# Designing a minibinder against MoaD

The target is the molybdenum cofactor biosynthesis protein MoaD from Bacteroidota.

Target sequence: MIKVKFTSALKQFFPDLIAQELEGASIKEIITSIESIYPGMQDYLLEEDGSLRKHVNIFVRDEMMVDRKTLSDTLNEGDEVLIFQALSGG

Starting binder: SEFREALERFRKALRATGVLSDAEIDRTVRRQADILAGEKDAVEILRNISAQSVEYLLEKKAQ

Folding the sequences together gives this model.
């Protein structure tokens, strides 16, 4: 199980958002699992081509993920994932 | 530039938490700069990311 946490910025769009324990071997799989629980979340996190939006950061064990294009960063059992979305002024 | 100043403030804020090594800080700041290069509102976005990152790291340190 992967511990997934979110920052308060995302709660503006998903007020019921809470930390989750999810299965997934990669960041892509985790985002798919989040979408099944919070329909529409994928659109907030990803561009149309599936890459991570520039306003979104994901950290795995306190280190920023690397593959923002294909989301292939691998996860191990018990890893903690933190998902940030910065609010744009424009 | 204002963006470079914001990056240095981000670096300093991360270091002040005491949670990340210098190498981790350098990687985070460098990657964030690359992600936001040329982005409209990059300074505002970086400030939001900085505030959220510091809050998270301090909460983790208190565990």
């Amino acid at each position: 199980m992967i511990k997934v946490k979110f920052t308060s910025a995302l709660k503006q769009f998903f007020p019921d958002l809470i930390a989750q324990e999810l299965e997934g071997a990669s960041i892509k799989e985790i985002i798919t699992s989040i979408e099944s629980i919070y329909p529409g979340m994928q659109d907030y996190l990803l561009e149309e081509d599936g890459s991570l939006r520039k306003h979104v950061n994901i950290f795995v064990r306190d280190e920023m993920m690397v593959d923002r294009k294909t989301l292939s960063d691998t996860l191990n059992e018990g890893d903690e994932v933190l998902i940030f979305q910065a609010l744009s002024g424009g | 530039s204002e963006f470079r100043e914001a990056l240095e403030r981000f670096r300093k804020a991360l270091r002040a938490t005491g949670v990340l090594s210098d190498a981790e800080i350098d990687r985070t700041v460098r990657r964030q700069a690359d992600i936001l290069a040329g982005e409209k509102d990059a300074v505002e976005i970086l400030r939001n990311i900085s505030a959220q990152s510091v809050e998270y790291l301090l909460e983790k340190k208190a565990q």

The structures and binding changes below are computed predictions for each variant, not measurements.

## 1. K60R

Binder Lys60, in helix 3, has no reliable contacts because the starting design is not confidently docked. How does K60R alter predicted recognition of the target?

Result: Recognition is essentially unchanged. Arginine keeps the positive charge, and the docking stays uncertain.

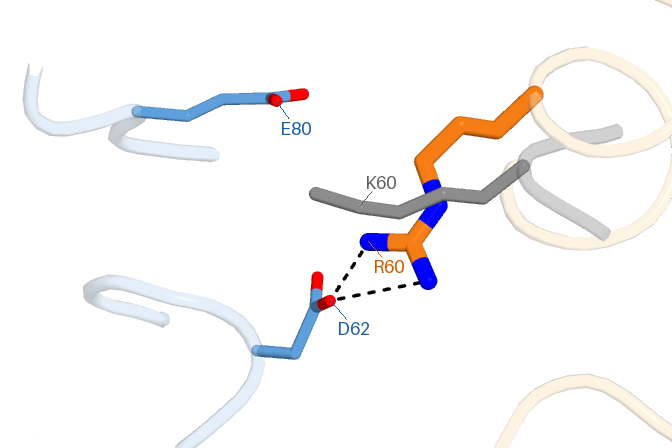
K60R near target Asp62 and Glu80, with the old side chain gray, the new one orange and target residues blue. In every panel, a dashed line is a polar contact in that particular model; a bond that most other predictions lack is treated as absent in the text.

## 2. R31Q

Binder Arg31, in helix 2, likewise has no dependable partner. Is R31Q a predicted upgrade?

Result: No, more of a sidegrade. Removing the charge leaves the binder's placement unresolved.

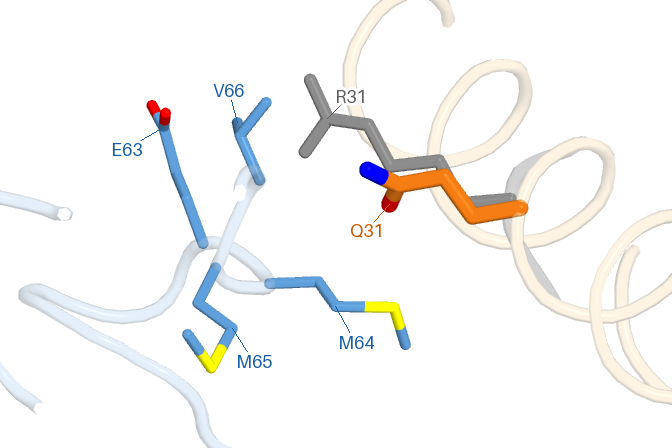
R31Q near target Glu63, Met64, Met65 and Val66.

## 3. D41H+N48L

Neither the binder's loop residue Asp41 nor Asn48 in helix 3 has established contacts. What happens to predicted binding with D41H+N48L?

Result: Binding decreases. With neither design reliably placed, contacts cannot explain why.

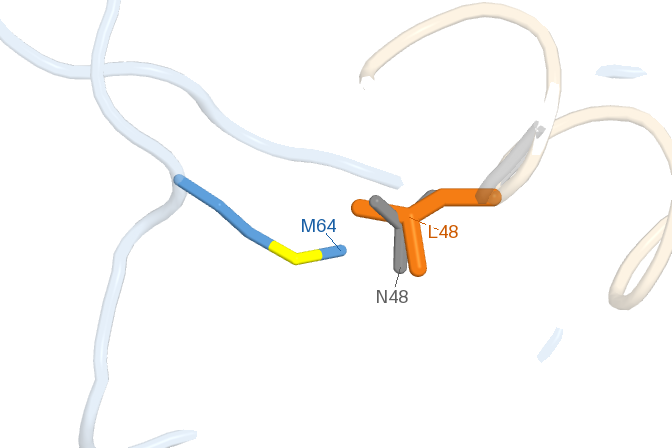
N48L near target Met64, with the old binder laid onto the new pose.

## 4. S53L

Binder Ser53, in helix 3, has no known partner. Is the S53L variant expected to retain less affinity than the running best?

Result: No, it is predicted to hold far more, and becomes the running best. The binder now docks, with Leu53 against target Phe59. Leucine probably supplies a hydrophobic anchor that small, polar serine cannot.

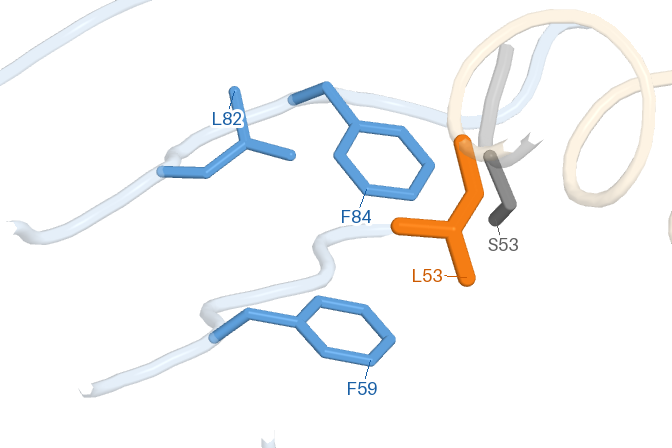
S53L beside target Phe59, Leu82 and Phe84.

## 5. S21T

Binder Ser21 sits in a loop without lasting target contact. How does S21T alter predicted recognition?

Result: Recognition is about the same, and Thr21 also stays off the interface. Elsewhere, binder Ile35 gains contact with target Lys54, while binder Ile45 leaves target Ser88.

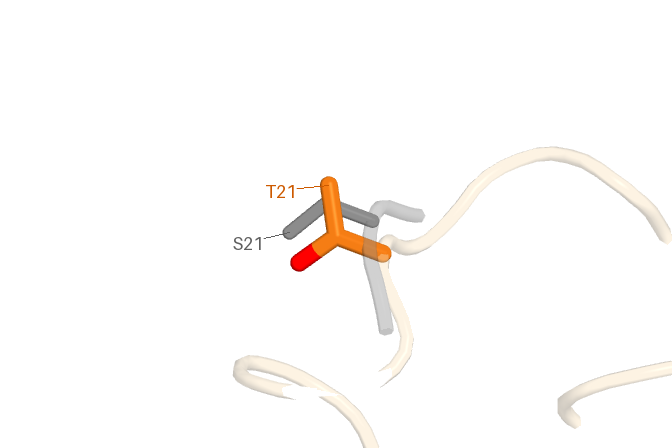
S21T, with no target residue close enough to draw.

## 6. L53R+Y56F

In helix 3, binder Leu53 rests on target Phe59, while binder Tyr56 hydrogen-bonds to target Glu80 and lies against Leu82. Is L53R+Y56F a predicted upgrade?

Result: No, a large downgrade. Arg53 reaches the target's Phe59, Phe84 and Asp62 backbone, while Phe56 keeps only Leu82. A charge in a hydrophobic patch, the lost hydrogen bond, or both may be responsible.

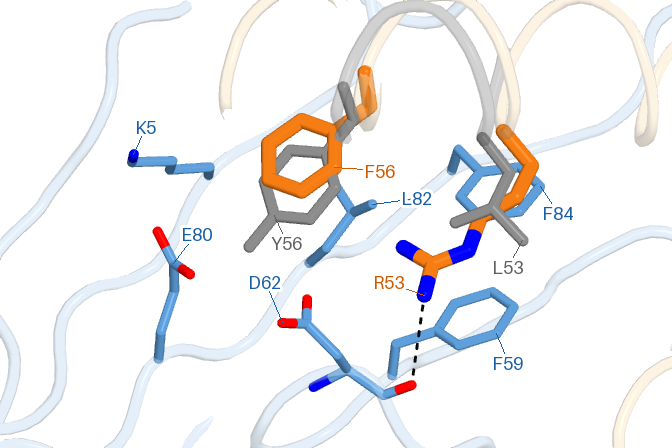
L53R+Y56F near target Phe59, Asp62, Glu80, Leu82 and Phe84.

## 7. K60E

Binder Lys60 now forms salt bridges with target Asp62 and Glu80. What happens to predicted binding with K60E?

Result: Binding drops sharply, and the docking becomes uncertain. The two acidic partners probably repel glutamate.

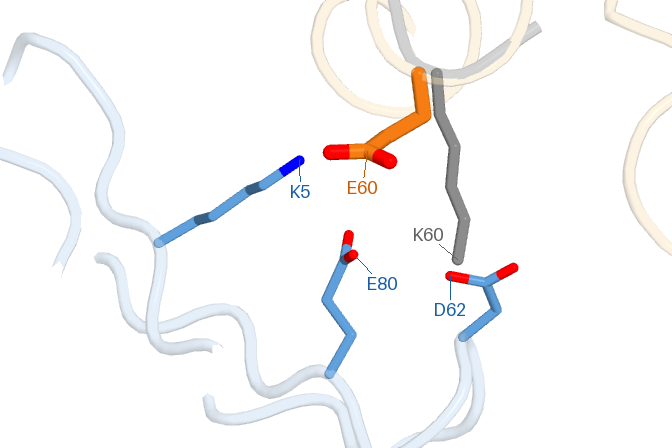
K60E near target Lys5, Asp62 and Glu80, laid onto the earlier design's pose.

## 8. Y56I

Binder Tyr56 touches both Glu80 and Leu82 of the target. Is the Y56I variant expected to retain less affinity than the running best?

Result: Yes, far less is predicted, and the binder loses its defined placement. Isoleucine lacks both the ring and the hydroxyl that likely let tyrosine serve two partners.

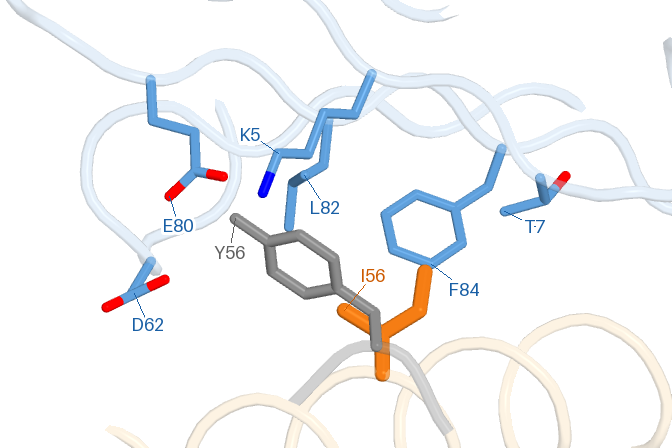
Y56I near target Lys5, Glu80, Leu82 and Phe84.

## 9. R31L

Binder Arg31 now lies against target Met64 and hydrogen-bonds to its backbone. How does R31L alter predicted recognition?

Result: Recognition worsens. Leu31 keeps the packing but loses the hydrogen bond. Binder Arg27 takes over that bond, apparently without fully compensating.

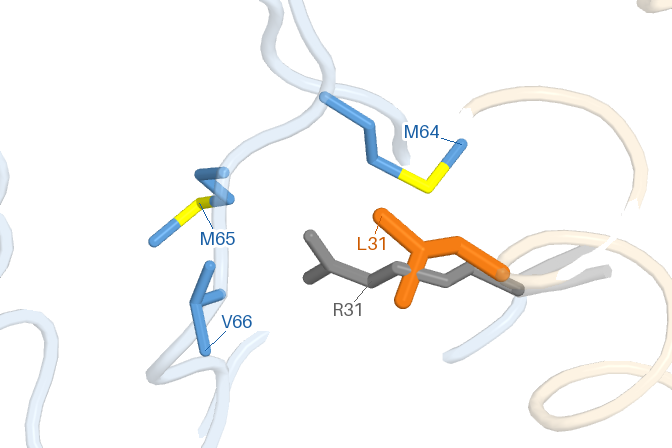
R31L beside target Met64, Met65 and Val66.

## 10. I49Y+L57H

In helix 3, binder Ile49 contacts target Phe84 and Ala86, and binder Leu57 grazes target Asp62. Is I49Y+L57H a predicted upgrade?

Result: No, a large downgrade. Tyr49 adds packing and hydrogen bonds to the target backbone from Lys54 to Val56, while His57 makes no lasting contact. Binder Leu53 loses target Phe59. Tyrosine's bulk may displace that anchor, though neither change is tested alone.

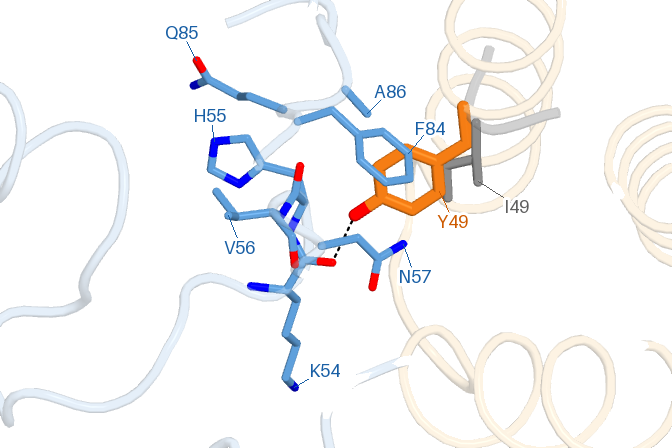
I49Y among target Lys54, His55, Val56, Asn57, Phe84 and Ala86.

## 11. E39D

The binder's loop residue Glu39 leans on target Lys54 and forms a salt bridge with it. What happens to predicted binding with E39D?

Result: Binding stays put. Asp39 keeps both interactions and adds a hydrogen bond to target His55, suggesting that either acid suffices.

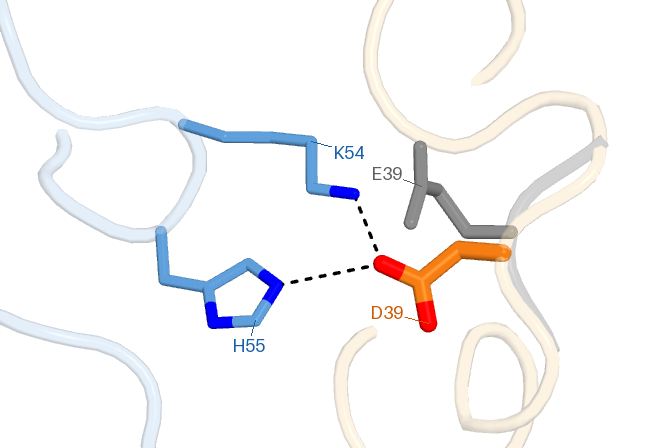
E39D beside target Lys54 and His55.

## 12. Y56M

Binder Tyr56 spans target Glu80 and Leu82. Is the Y56M variant expected to retain less affinity than the running best?

Result: Yes, much less is predicted, with no reliable docking. Methionine is long and hydrophobic but cannot donate a hydrogen bond, again suggesting that hydrophobicity alone is insufficient here.

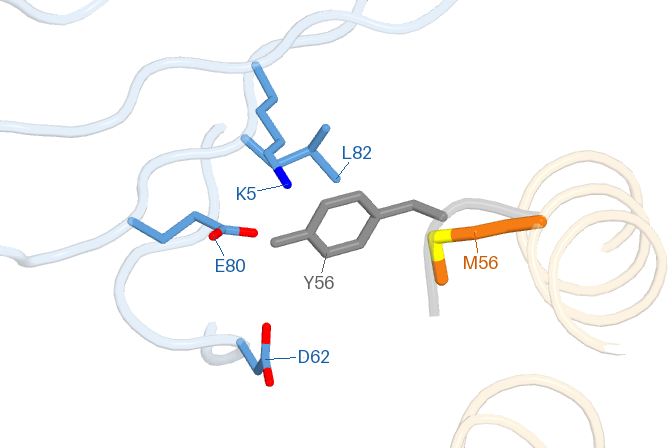
Y56M near target Glu80 and Leu82, laid onto the earlier design's pose.

## 13. R31K+L53Y

Binder Arg31 holds target Met64, and binder Leu53 meets target Phe59. How does R31K+L53Y alter predicted recognition?

Result: Recognition worsens greatly, and the placement becomes uncertain. Lysine may not reproduce arginine's hydrogen bonding, or tyrosine may crowd the patch; their effects cannot be separated.

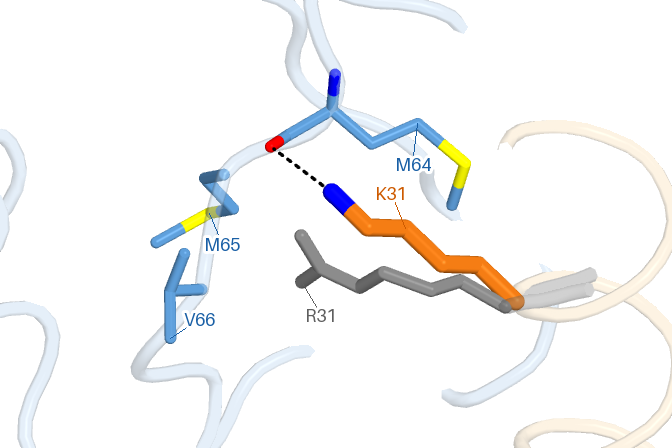
R31K near target Met64, Met65 and Val66.

## 14. I49L

Binder Ile49 sits against target Phe84 and Ala86. Is I49L a predicted upgrade?

Result: Yes, an upgrade, and the new running best. Leu49 keeps both partners and adds target His55, Asn57 and Gln85, while binder Leu53 also reaches target Phe84. Leucine branches farther from the backbone, which probably fits this hollow better without adding bulk.

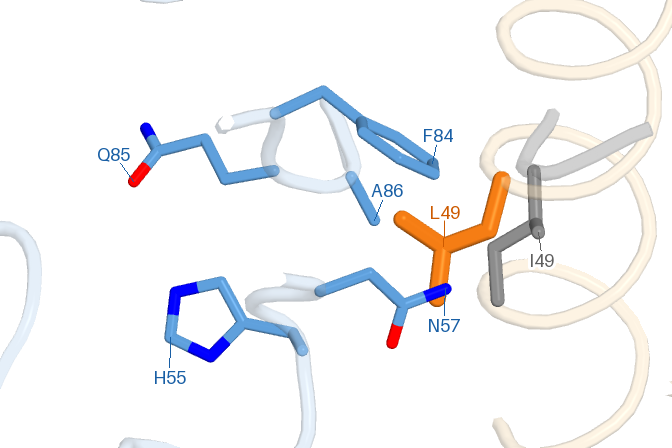
I49L among target His55, Asn57, Phe84, Gln85 and Ala86.

## 15. L20Q+I35G

The binder's loop residue Leu20 brushes target Asp62, and its Ile35, in helix 2, presses on target Lys54 and Arg68. What happens to predicted binding with L20Q+I35G?

Result: Binding falls steeply. Gln20 hydrogen-bonds to the target's Asp62 backbone, but Gly35 only skims Lys54, and binder contacts with target Ala86 to Ser88 thin out. Glycine may cost packing and helix stability, although Gln20 could share the blame.

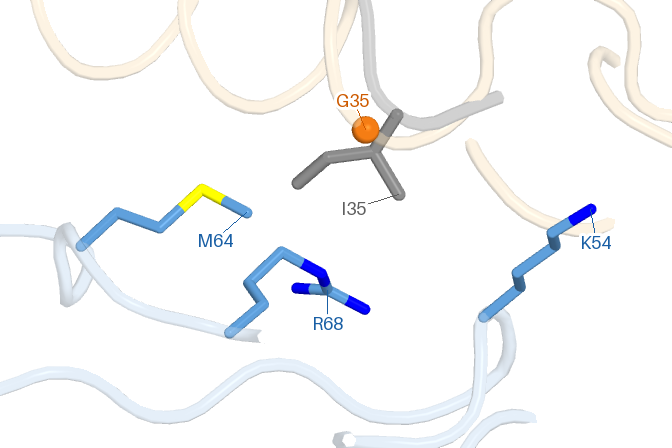
I35G near target Lys54, Met64 and Arg68.

## 16. N48S+L49I

Binder Asn48 contacts target Ala86 and Leu87, hydrogen-bonding to the latter's backbone. Binder Leu49 fills the neighbouring hollow. Is the N48S+L49I variant expected to retain less affinity than the running best?

Result: Yes, less is predicted. Ser48 preserves asparagine's contacts, whereas Ile49 loses target His55 and Gln85. Undoing I49L is the likelier cause, though serine may contribute.

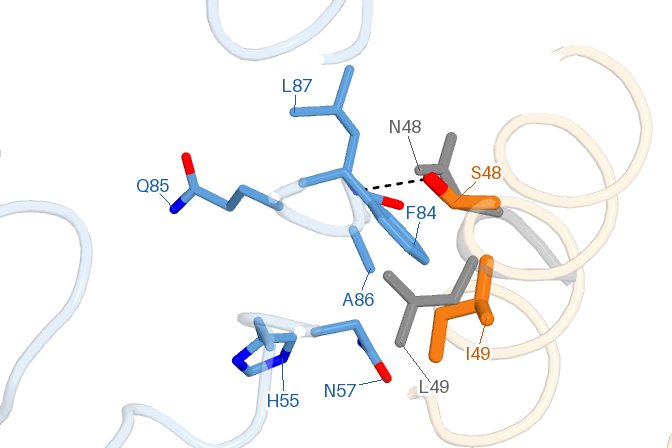
N48S+L49I near target His55, Asn57, Phe84, Ala86 and Leu87.

## 17. E24N+E44F

Binder Glu24, in helix 2, has no lasting partner. Binder Glu44, in helix 3, touches target Ser88 and hydrogen-bonds to the Gly89 backbone. How does E24N+E44F alter predicted recognition?

Result: Recognition improves greatly, making this the running best. Asn24 hydrogen-bonds to the target's Asp62 backbone, and binder Leu20 settles against that residue. Phe44 gives up its hydrogen bond but covers target Leu87 and Ser88. Less negative charge near Asp62 and more hydrophobic packing could both help; neither change is isolated.

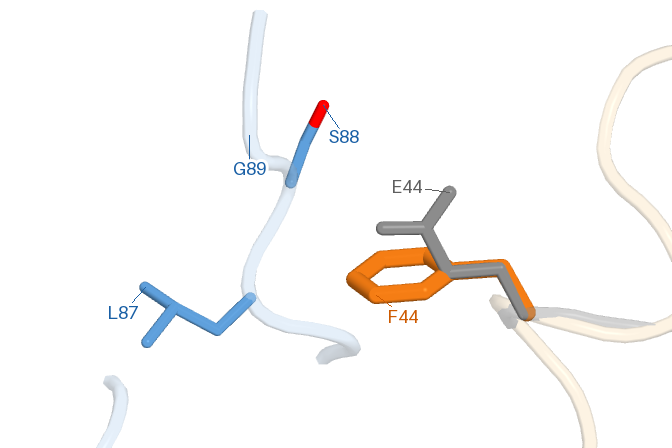
E44F beside target Leu87, Ser88 and Gly89.

## 18. K60Y

Binder Lys60 still pairs with target Asp62 and Glu80. Is K60Y a predicted upgrade?

Result: No, a large downgrade. Tyr60 only grazes Glu80, both salt bridges vanish, and binder Gln32 loses its hydrogen bond to target Asn57. This site appears to need a positive charge.

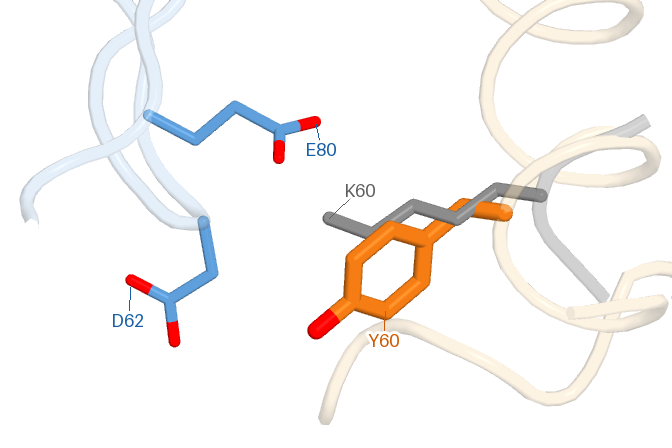
K60Y near target Asp62 and Glu80.

## What the predictions favor for MoaD

The best design is variant 17, carrying E24N+E44F+I49L+S53L. Its interface is confidently modelled, and its predicted binding far exceeds the start's.

Final binder: SEFREALERFRKALRATGVLSDANIDRTVRRQADILAGEKDAVFILRNLSAQLVEYLLEKKAQ

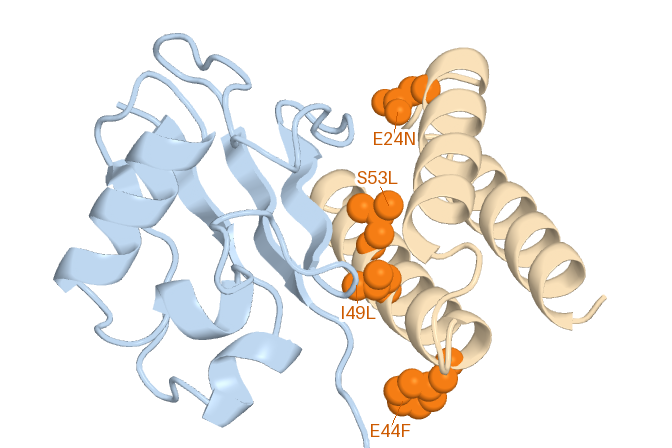
The final complex, with the target pale blue, the binder pale orange and the changed side chains as orange spheres.

The predictions favor a hydrophobic centre on binder helix 3: Leu53 against target Phe59 and Phe84, and Leu49 among target His55 and Phe84 to Ala86. Nearby, binder Tyr56 offers a ring to target Leu82 and a hydroxyl to Glu80, while binder Lys60 supplies positive charge to target Asp62 and Glu80.

Around this centre, the favored binder has Arg31 to hydrogen-bond with the target's Met64 backbone, hydrophobic Ile35 against target Lys54 and Arg68, and either acid at position 39 for Lys54. Binder Asn24 and Phe44, supported only as a pair, extend the interface to target Asp62 and Leu87.

The predictions disfavor an acidic or aromatic replacement for binder Lys60, isoleucine or methionine at 56, and leucine at 31. Tyrosine at 49, arginine or tyrosine at 53 and glycine at 35 also look risky, though each appears only alongside another change. Extra contacts alone do not ensure better predicted binding, especially when established ones are lost.